Redesigning a minibinder for a NIPSNAP family protein

The target is a NIPSNAP family protein from Chloroflexota.

Target sequence: MFFELRVYPLKPGKSQEFARYMDEEIIPYQLSKGMTVLASFLNDAEDTYVWIRRFADEAEKEALYDAVYNNDYWQNEVSPKLPHLMDRAGIEVTILKATPRSFMQ

Starting binder: SDKIEKMMLGGDQIILNDSARGMRVFAPEKARDELRNLIAKLSREELRKIFKELAPNASDEEIDEMIDIAKSVLLP

In silico complex, binder last:
Amino acid sequence: MFFELRVYPLKPGKSQEFARYMDEEIIPYQLSKGMTVLASFLNDAEDTYVWIRRFADEAEKEALYDAVYNNDYWQNEVSPKLPHLMDRAGIEVTILKATPRSFMQ
Amino acid sequence: SDKIEKMMLGGDQIILNDSARGMRVFAPEKARDELRNLIAKLSREELRKIFKELAPNASDEEIDEMIDIAKSVLLP
Repeated sequence: MFFELRVYPLKPGKSQEFARYMDEEIIPYQLSKGMTVLASFLNDAEDTYVWIRRFADEAEKEALYDAVYNNDYWQNEVSPKLPHLMDRAGIEVTILKATPRSFMQ
Repeated sequence: SDKIEKMMLGGDQIILNDSARGMRVFAPEKARDELRNLIAKLSREELRKIFKELAPNASDEEIDEMIDIAKSVLLP
């Protein structure tokens, strides 16, 4: 069991639009493919989006990445919209393991 | 700790970094877009062959680590 902490710089003035797109389209879509999404946040300055996904192991991550990203919907409809809302060059991803007191397990 | 992996794609350098603060990719936008298309469409076995050509001095373990960083960062 491990987690991805994903940190996305946002284009100026795009925070509310990006968060709405995540809440209404991207997260429901990824959940429909079996992805576990545990958190979705903006920082206080609203220039950074932060979210957390969970995977049982590397094999599950590989299968879910294929299901989510290797299709026409993601490649033709979702991916082209992202450069207008966020800075893809600035994406940071940290792999985390839960400690016993974490609410996320 | 910090890991820096390098490859050449179409004459451009791509740096795949795994630092204490997270995974990042540094490359010109065109090279990032080309790599994103490859990792979105190809199997891990196909990617291993391509990455070995792009980073001929990398070990098999380093190649798999580069694929993992690229997938994590370039597939948002």

All structures and binding effects here are inferred by computation, not observed in experiments.

The binder's L54, in helix 2, makes no lasting contact with the target. Hypothetically, would L54M make binding worse or better? Better, by prediction, and this mutant becomes the template on which further swaps are made. M54 has no lasting target contact either, so the contacts do not explain the gain.

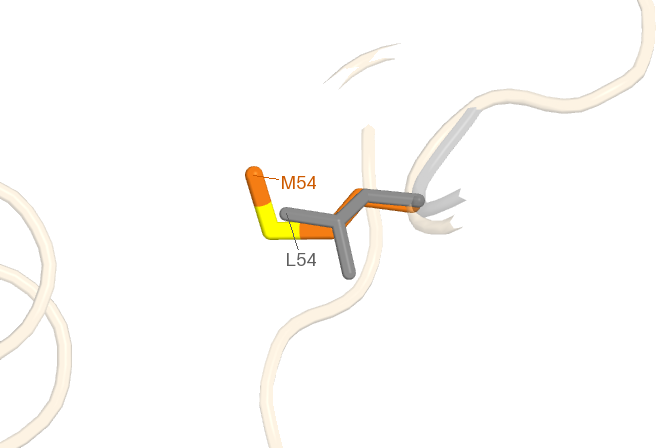
L54M, with the old side chain gray and the new one orange; target residues, blue in other close-ups, are too distant to appear. These views use one predicted model apiece and draw its polar contacts as dashes; the text follows the consensus of the predictions, so the two can differ.

The binder's R36, in helix 1, lies against the similarly charged target R88, while K71, in helix 3, forms a salt bridge with target E62 and touches Y65. What is the binding consequence of R36K with K71R? Greatly reduced predicted binding, so the template stays. No reliable bound arrangement emerges. Both swaps keep their positive charge, which suggests that side-chain shape matters at one or both positions.

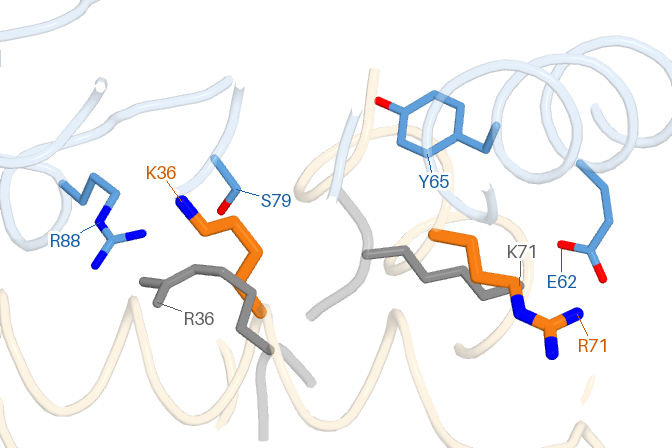
R36K and K71R laid onto the template's pose, with target E62, Y65, S79 and R88.

In helix 1, the binder's R32 rests against target A89. What would you expect R32D to do to binding strength, if anything? Probably weaken it severely. The model cannot place this mutant with confidence, and it is dropped. Aspartate reverses the charge and may be too short to reach A89.

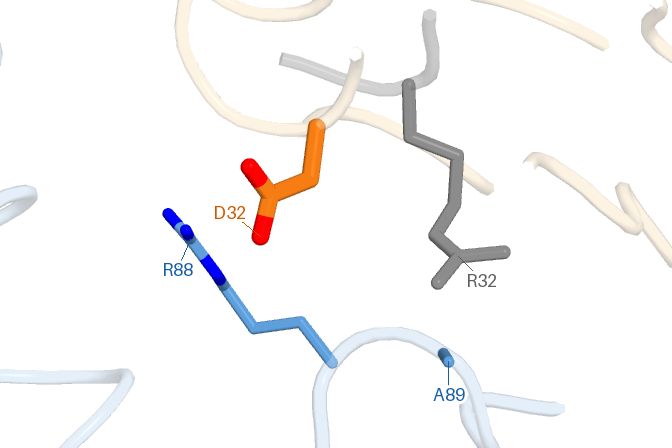
R32D laid onto the template's pose, with target R88 and A89.

The binder's V73, in helix 3, sits against target I91. Would V73A make a worse binder or a better one? Worse, as modelled, so valine stays. A73 only grazes target I91 and V93, and binder L75 loses its backbone hydrogen bond to target Y69. New contacts elsewhere apparently cannot make up for the thinner hydrophobic packing.

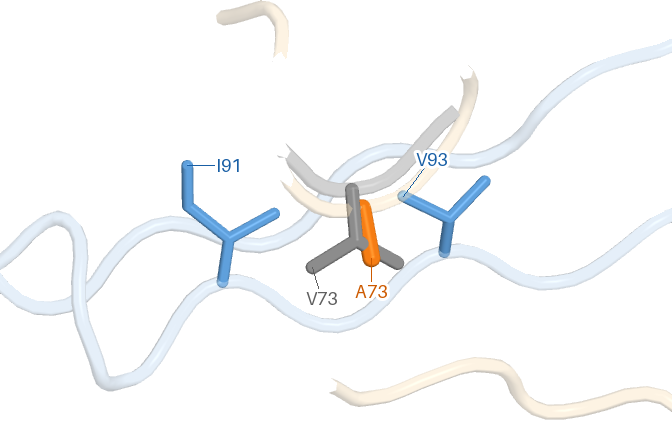
V73A beside target I91 and V93.

Neither I39 in the binder's helix 1 nor E45 in helix 2 steadily touches the target. How does binding respond to I39V with E45S? It is predicted to be enhanced, and both swaps join the template. The new residues also lack steady target contacts, leaving the gain unexplained and neither swap with individual credit.

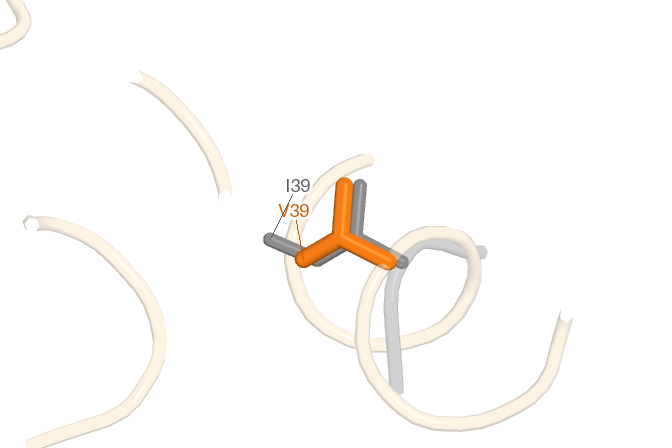
I39V, with no target residue near enough to draw.

In strand 3, the binder's M23 pairs backbones with target V93 and nestles against V93 and I95, while its neighbor R24 forms a salt bridge with target E92. What might M23A with R24L do to binding? Probably weaken it greatly. No dependable complex is predicted, and the template stands. Lost hydrophobic bulk, a lost charge pair, or both could be responsible.

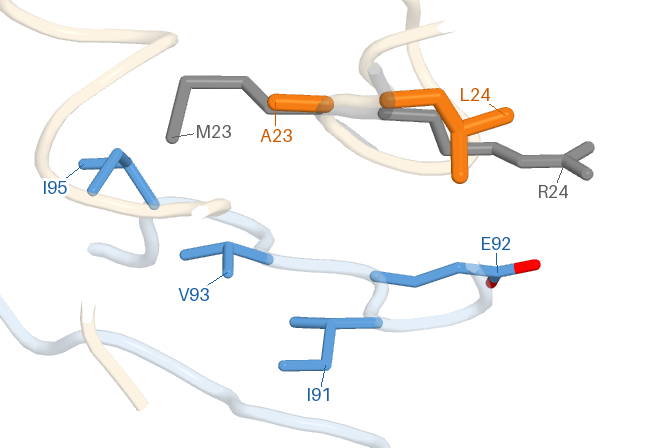
M23A and R24L with target I91, E92, V93 and I95.

The binder's terminal loop residue, P76, touches target Y8, L82 and I91, and its backbone hydrogen-bonds to Y69. Binder R32 meets target A89. Would R32K with P76S make binding worse or better? Far worse, by prediction, so neither is kept. K32 only skims A89, and S76 trades proline's packing for a hydrogen bond to Y8. Binder R24 also loses its salt bridge, and K41 and V73 their packing, suggesting a wider loosening.

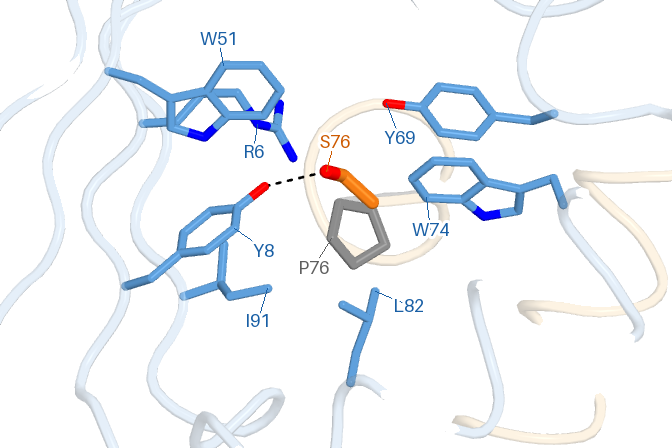
P76S among target residues including Y8, Y69, L82 and I91.

The binder's G22, in the loop before strand 3, brushes target V93 and T94. What does G22D mean for binding? Sharply reduced binding in the model, which finds no convincing placement, so glycine stays. A side chain may crowd this turn or disfavor a backbone shape that glycine allows.

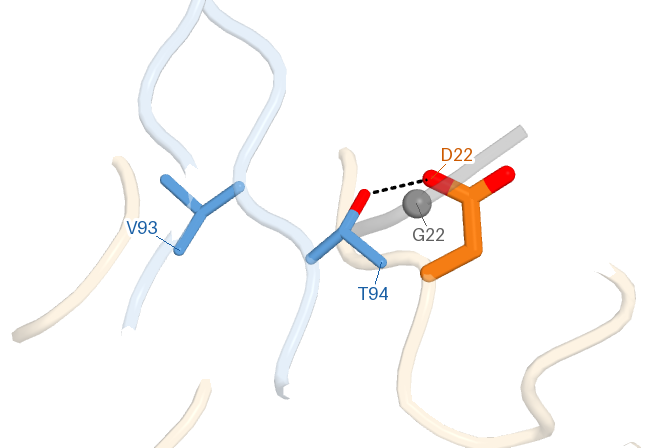
G22D beside target V93 and T94.

Binder R32 still rests against target A89. What would you expect of R32D on the current template? Probably much weaker binding, the computation says, and the swap is again discarded. No trustworthy complex forms, so the intervening swaps apparently do not make aspartate tolerable.

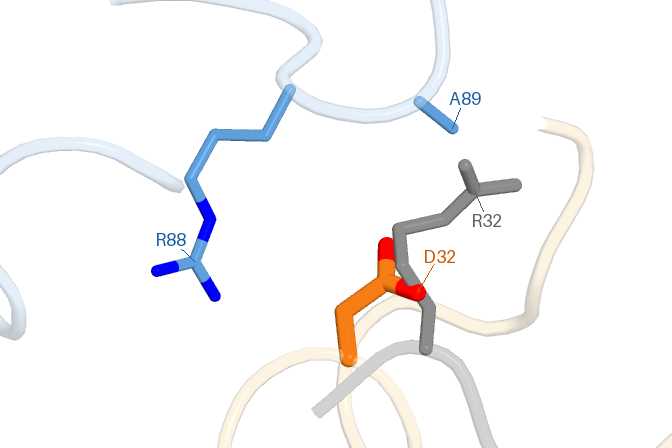
R32D near target R88 and A89.

The binder's K71 pairs with target E62 and lies against Y65. Hypothetically, is binding worse or better with K71M? Far worse, as modelled, and lysine remains. The mutant finds no reliable placement. Methionine has a similar length but no charge, so the missing salt bridge may contribute.

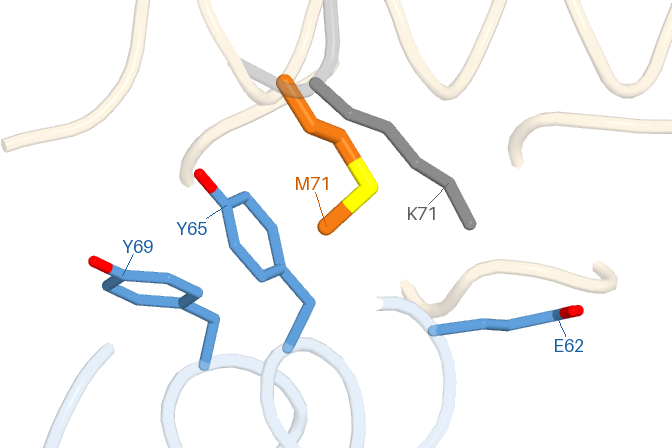
K71M with target E62, Y65 and Y69.

Binder P76 sits against target Y8, L82 and I91. What is the consequence of P76S alone? Essentially unaltered predicted binding, and the template stays. S76 hydrogen-bonds to target Y8 and, through its backbone, R88, while binder L75 exchanges backbone bonds to target R6 and Y69 for one to W74. These polar contacts may offset the lost packing. The earlier double mutant's decline therefore seems due to R32K or the combination.

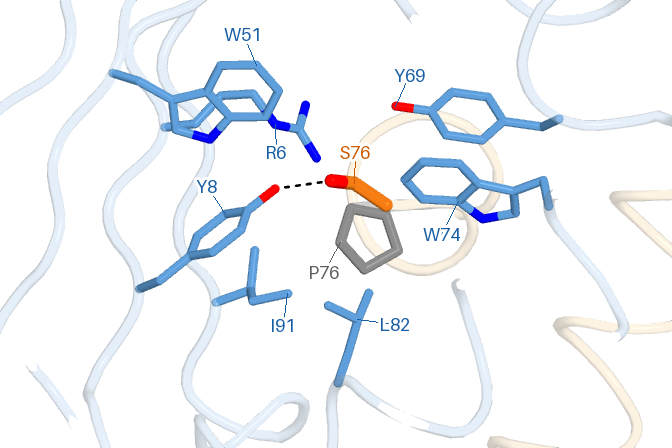
P76S with target residues including R6, Y8, Y69 and W74.

The binder's A40, in helix 1, grazes target Y69, N70 and Q75, and its V73 touches target I91. What might A40Q with V73P do to binding? Probably weaken it drastically. No credible complex is predicted, and both are dropped. Proline may distort helix 3, or glutamine may crowd the interface.

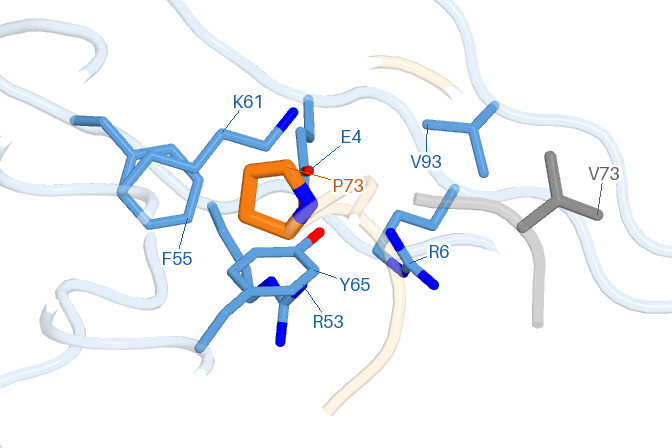
V73P laid onto the template's pose, near target residues including R6, K61, Y65 and V93.

Binder G22 lightly touches target V93 and T94, while P76 contacts target Y8, Y69, L82 and I91. Would G22N with P76L bind worse or better? Worse, by prediction, leaving the template unchanged. N22 hydrogen-bonds to target E92 and T94, and L76 settles against Y8, W74 and L82, but binder L75 loses its backbone bonds to target R6 and Y69. Losing glycine's flexibility may outweigh the new contacts, though neither swap is tested alone.

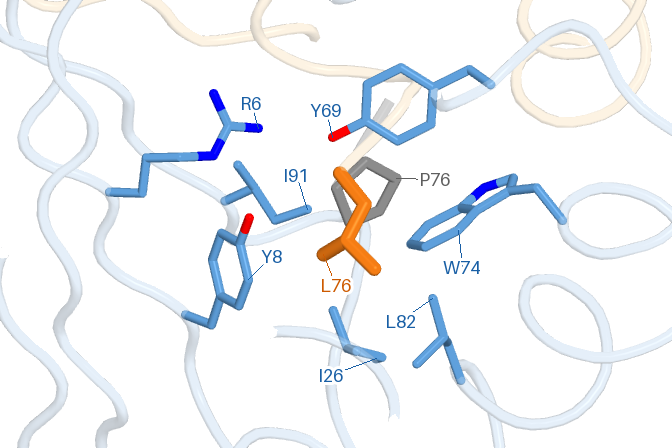
P76L among target residues including R6, Y8, W74 and L82.

In the template, P76 still rests on target Y8, L82 and I91. How would you summarize the effect of P76F? Enhanced predicted binding, and this mutant becomes the template. F76 contacts target Y8, F18, M22, I26, W51, Y69, W74 and L82, and its backbone hydrogen-bonds to Y8, R53 and Y69. The ring seems to fill an aromatic, hydrophobic pocket well enough to outweigh binder L75's lost bonds to target R6 and Y69.

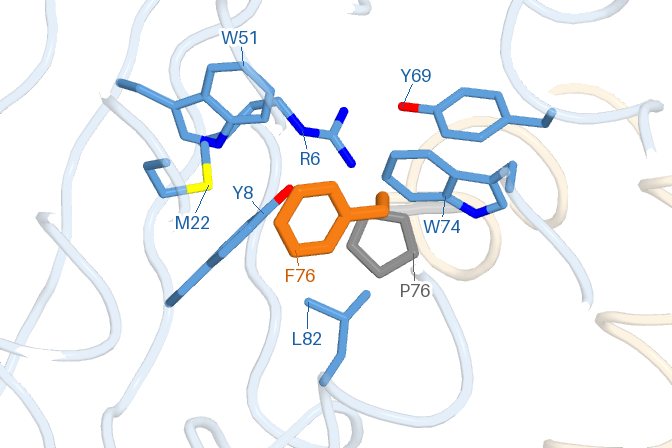
P76F with target R6, Y8, M22, W51, Y69, W74 and L82.

Binder F76 now occupies that pocket. What would you expect F76K to do to binding strength? Probably weaken it greatly, according to the model, so phenylalanine stays. K76 touches target R6 and Y8 and hydrogen-bonds to Y69, but sits near the positive R53, and binder R24 loses its salt bridge. Charge repulsion and lost hydrophobic packing are likely causes.

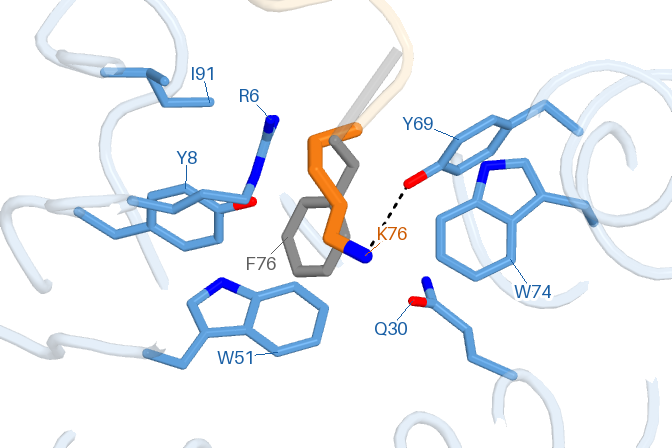
F76K near target residues including R6, Y8, W51 and Y69.

The binder's R24 forms a salt bridge with target E92, and its V73 meets target I91. Hypothetically, would R24H with V73L make binding worse or better? Worse, as computed, and neither is adopted. H24 hardly reaches E92, while L73 touches both I91 and V93. The lost charge pair is a plausible cause, although leucine may also fit less well.

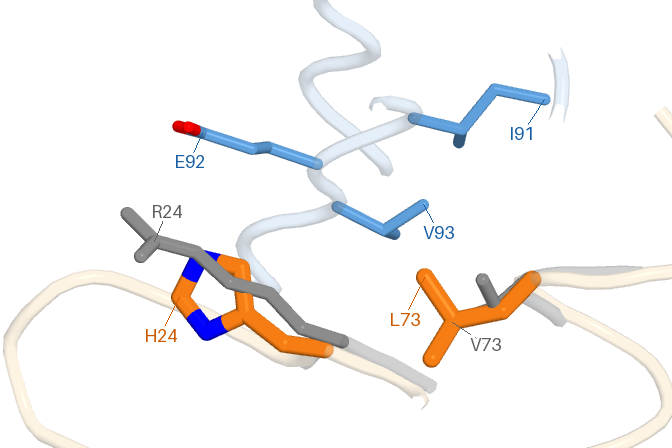
V73L and R24H beside target I91, E92 and V93.

Binder F76 lies among the target's aromatic and aliphatic side chains. What is the binding consequence of F76N? Reduced predicted binding, so the template stands. N76 hydrogen-bonds to target Y8 and touches W51, Y69 and W74, but misses F18, M22, I26 and L82. This smaller, polar side chain probably leaves the pocket partly empty.

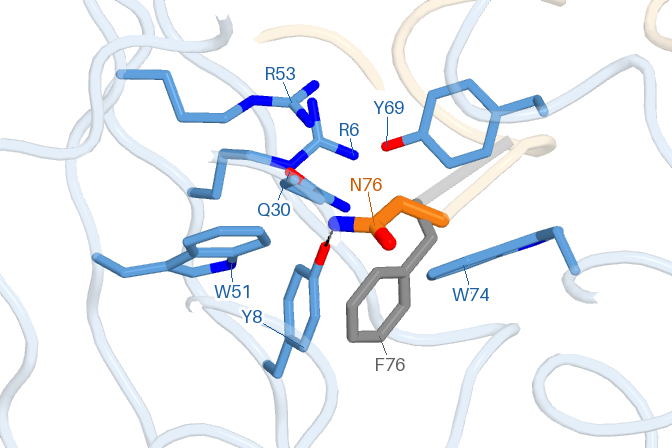
F76N with target residues including Y8, W51, Y69 and W74.

The best design carries I39V, E45S, L54M and P76F, and is predicted to bind far better than the starting binder.

Final binder: SDKIEKMMLGGDQIILNDSARGMRVFAPEKARDELRNLVAKLSRSELRKIFKEMAPNASDEEIDEMIDIAKSVLLF

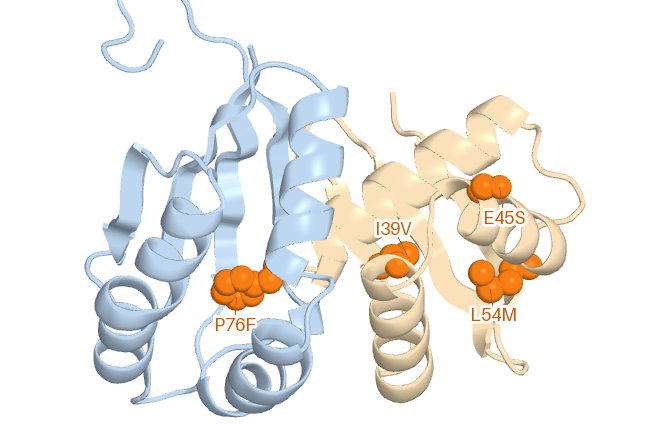
The final complex, with the target pale blue, the binder pale orange and the side chains that differ from the start as orange spheres.

For this target, the predictions favor a large aromatic side chain at binder position 76, filling the pocket around target Y8, W51, Y69 and W74. Proline and asparagine do less well there, and lysine much less. They also favor glycine at 22, arginine at 32, lysine at 71 and valine at 73, and disfavor aspartate at 22 or 32, methionine at 71 and alanine at 73. The lysine's role is uncertain, since in the final model it touches target Y65 without its earlier salt bridge.

Paired swaps suggest, less firmly, keeping the binder's hydrophobic M23 against target V93 and I95 and its positive R24 beside target E92, and avoiding proline within helix 3. The predictions also favor L54M and the I39V and E45S pair, for reasons that target contacts do not reveal.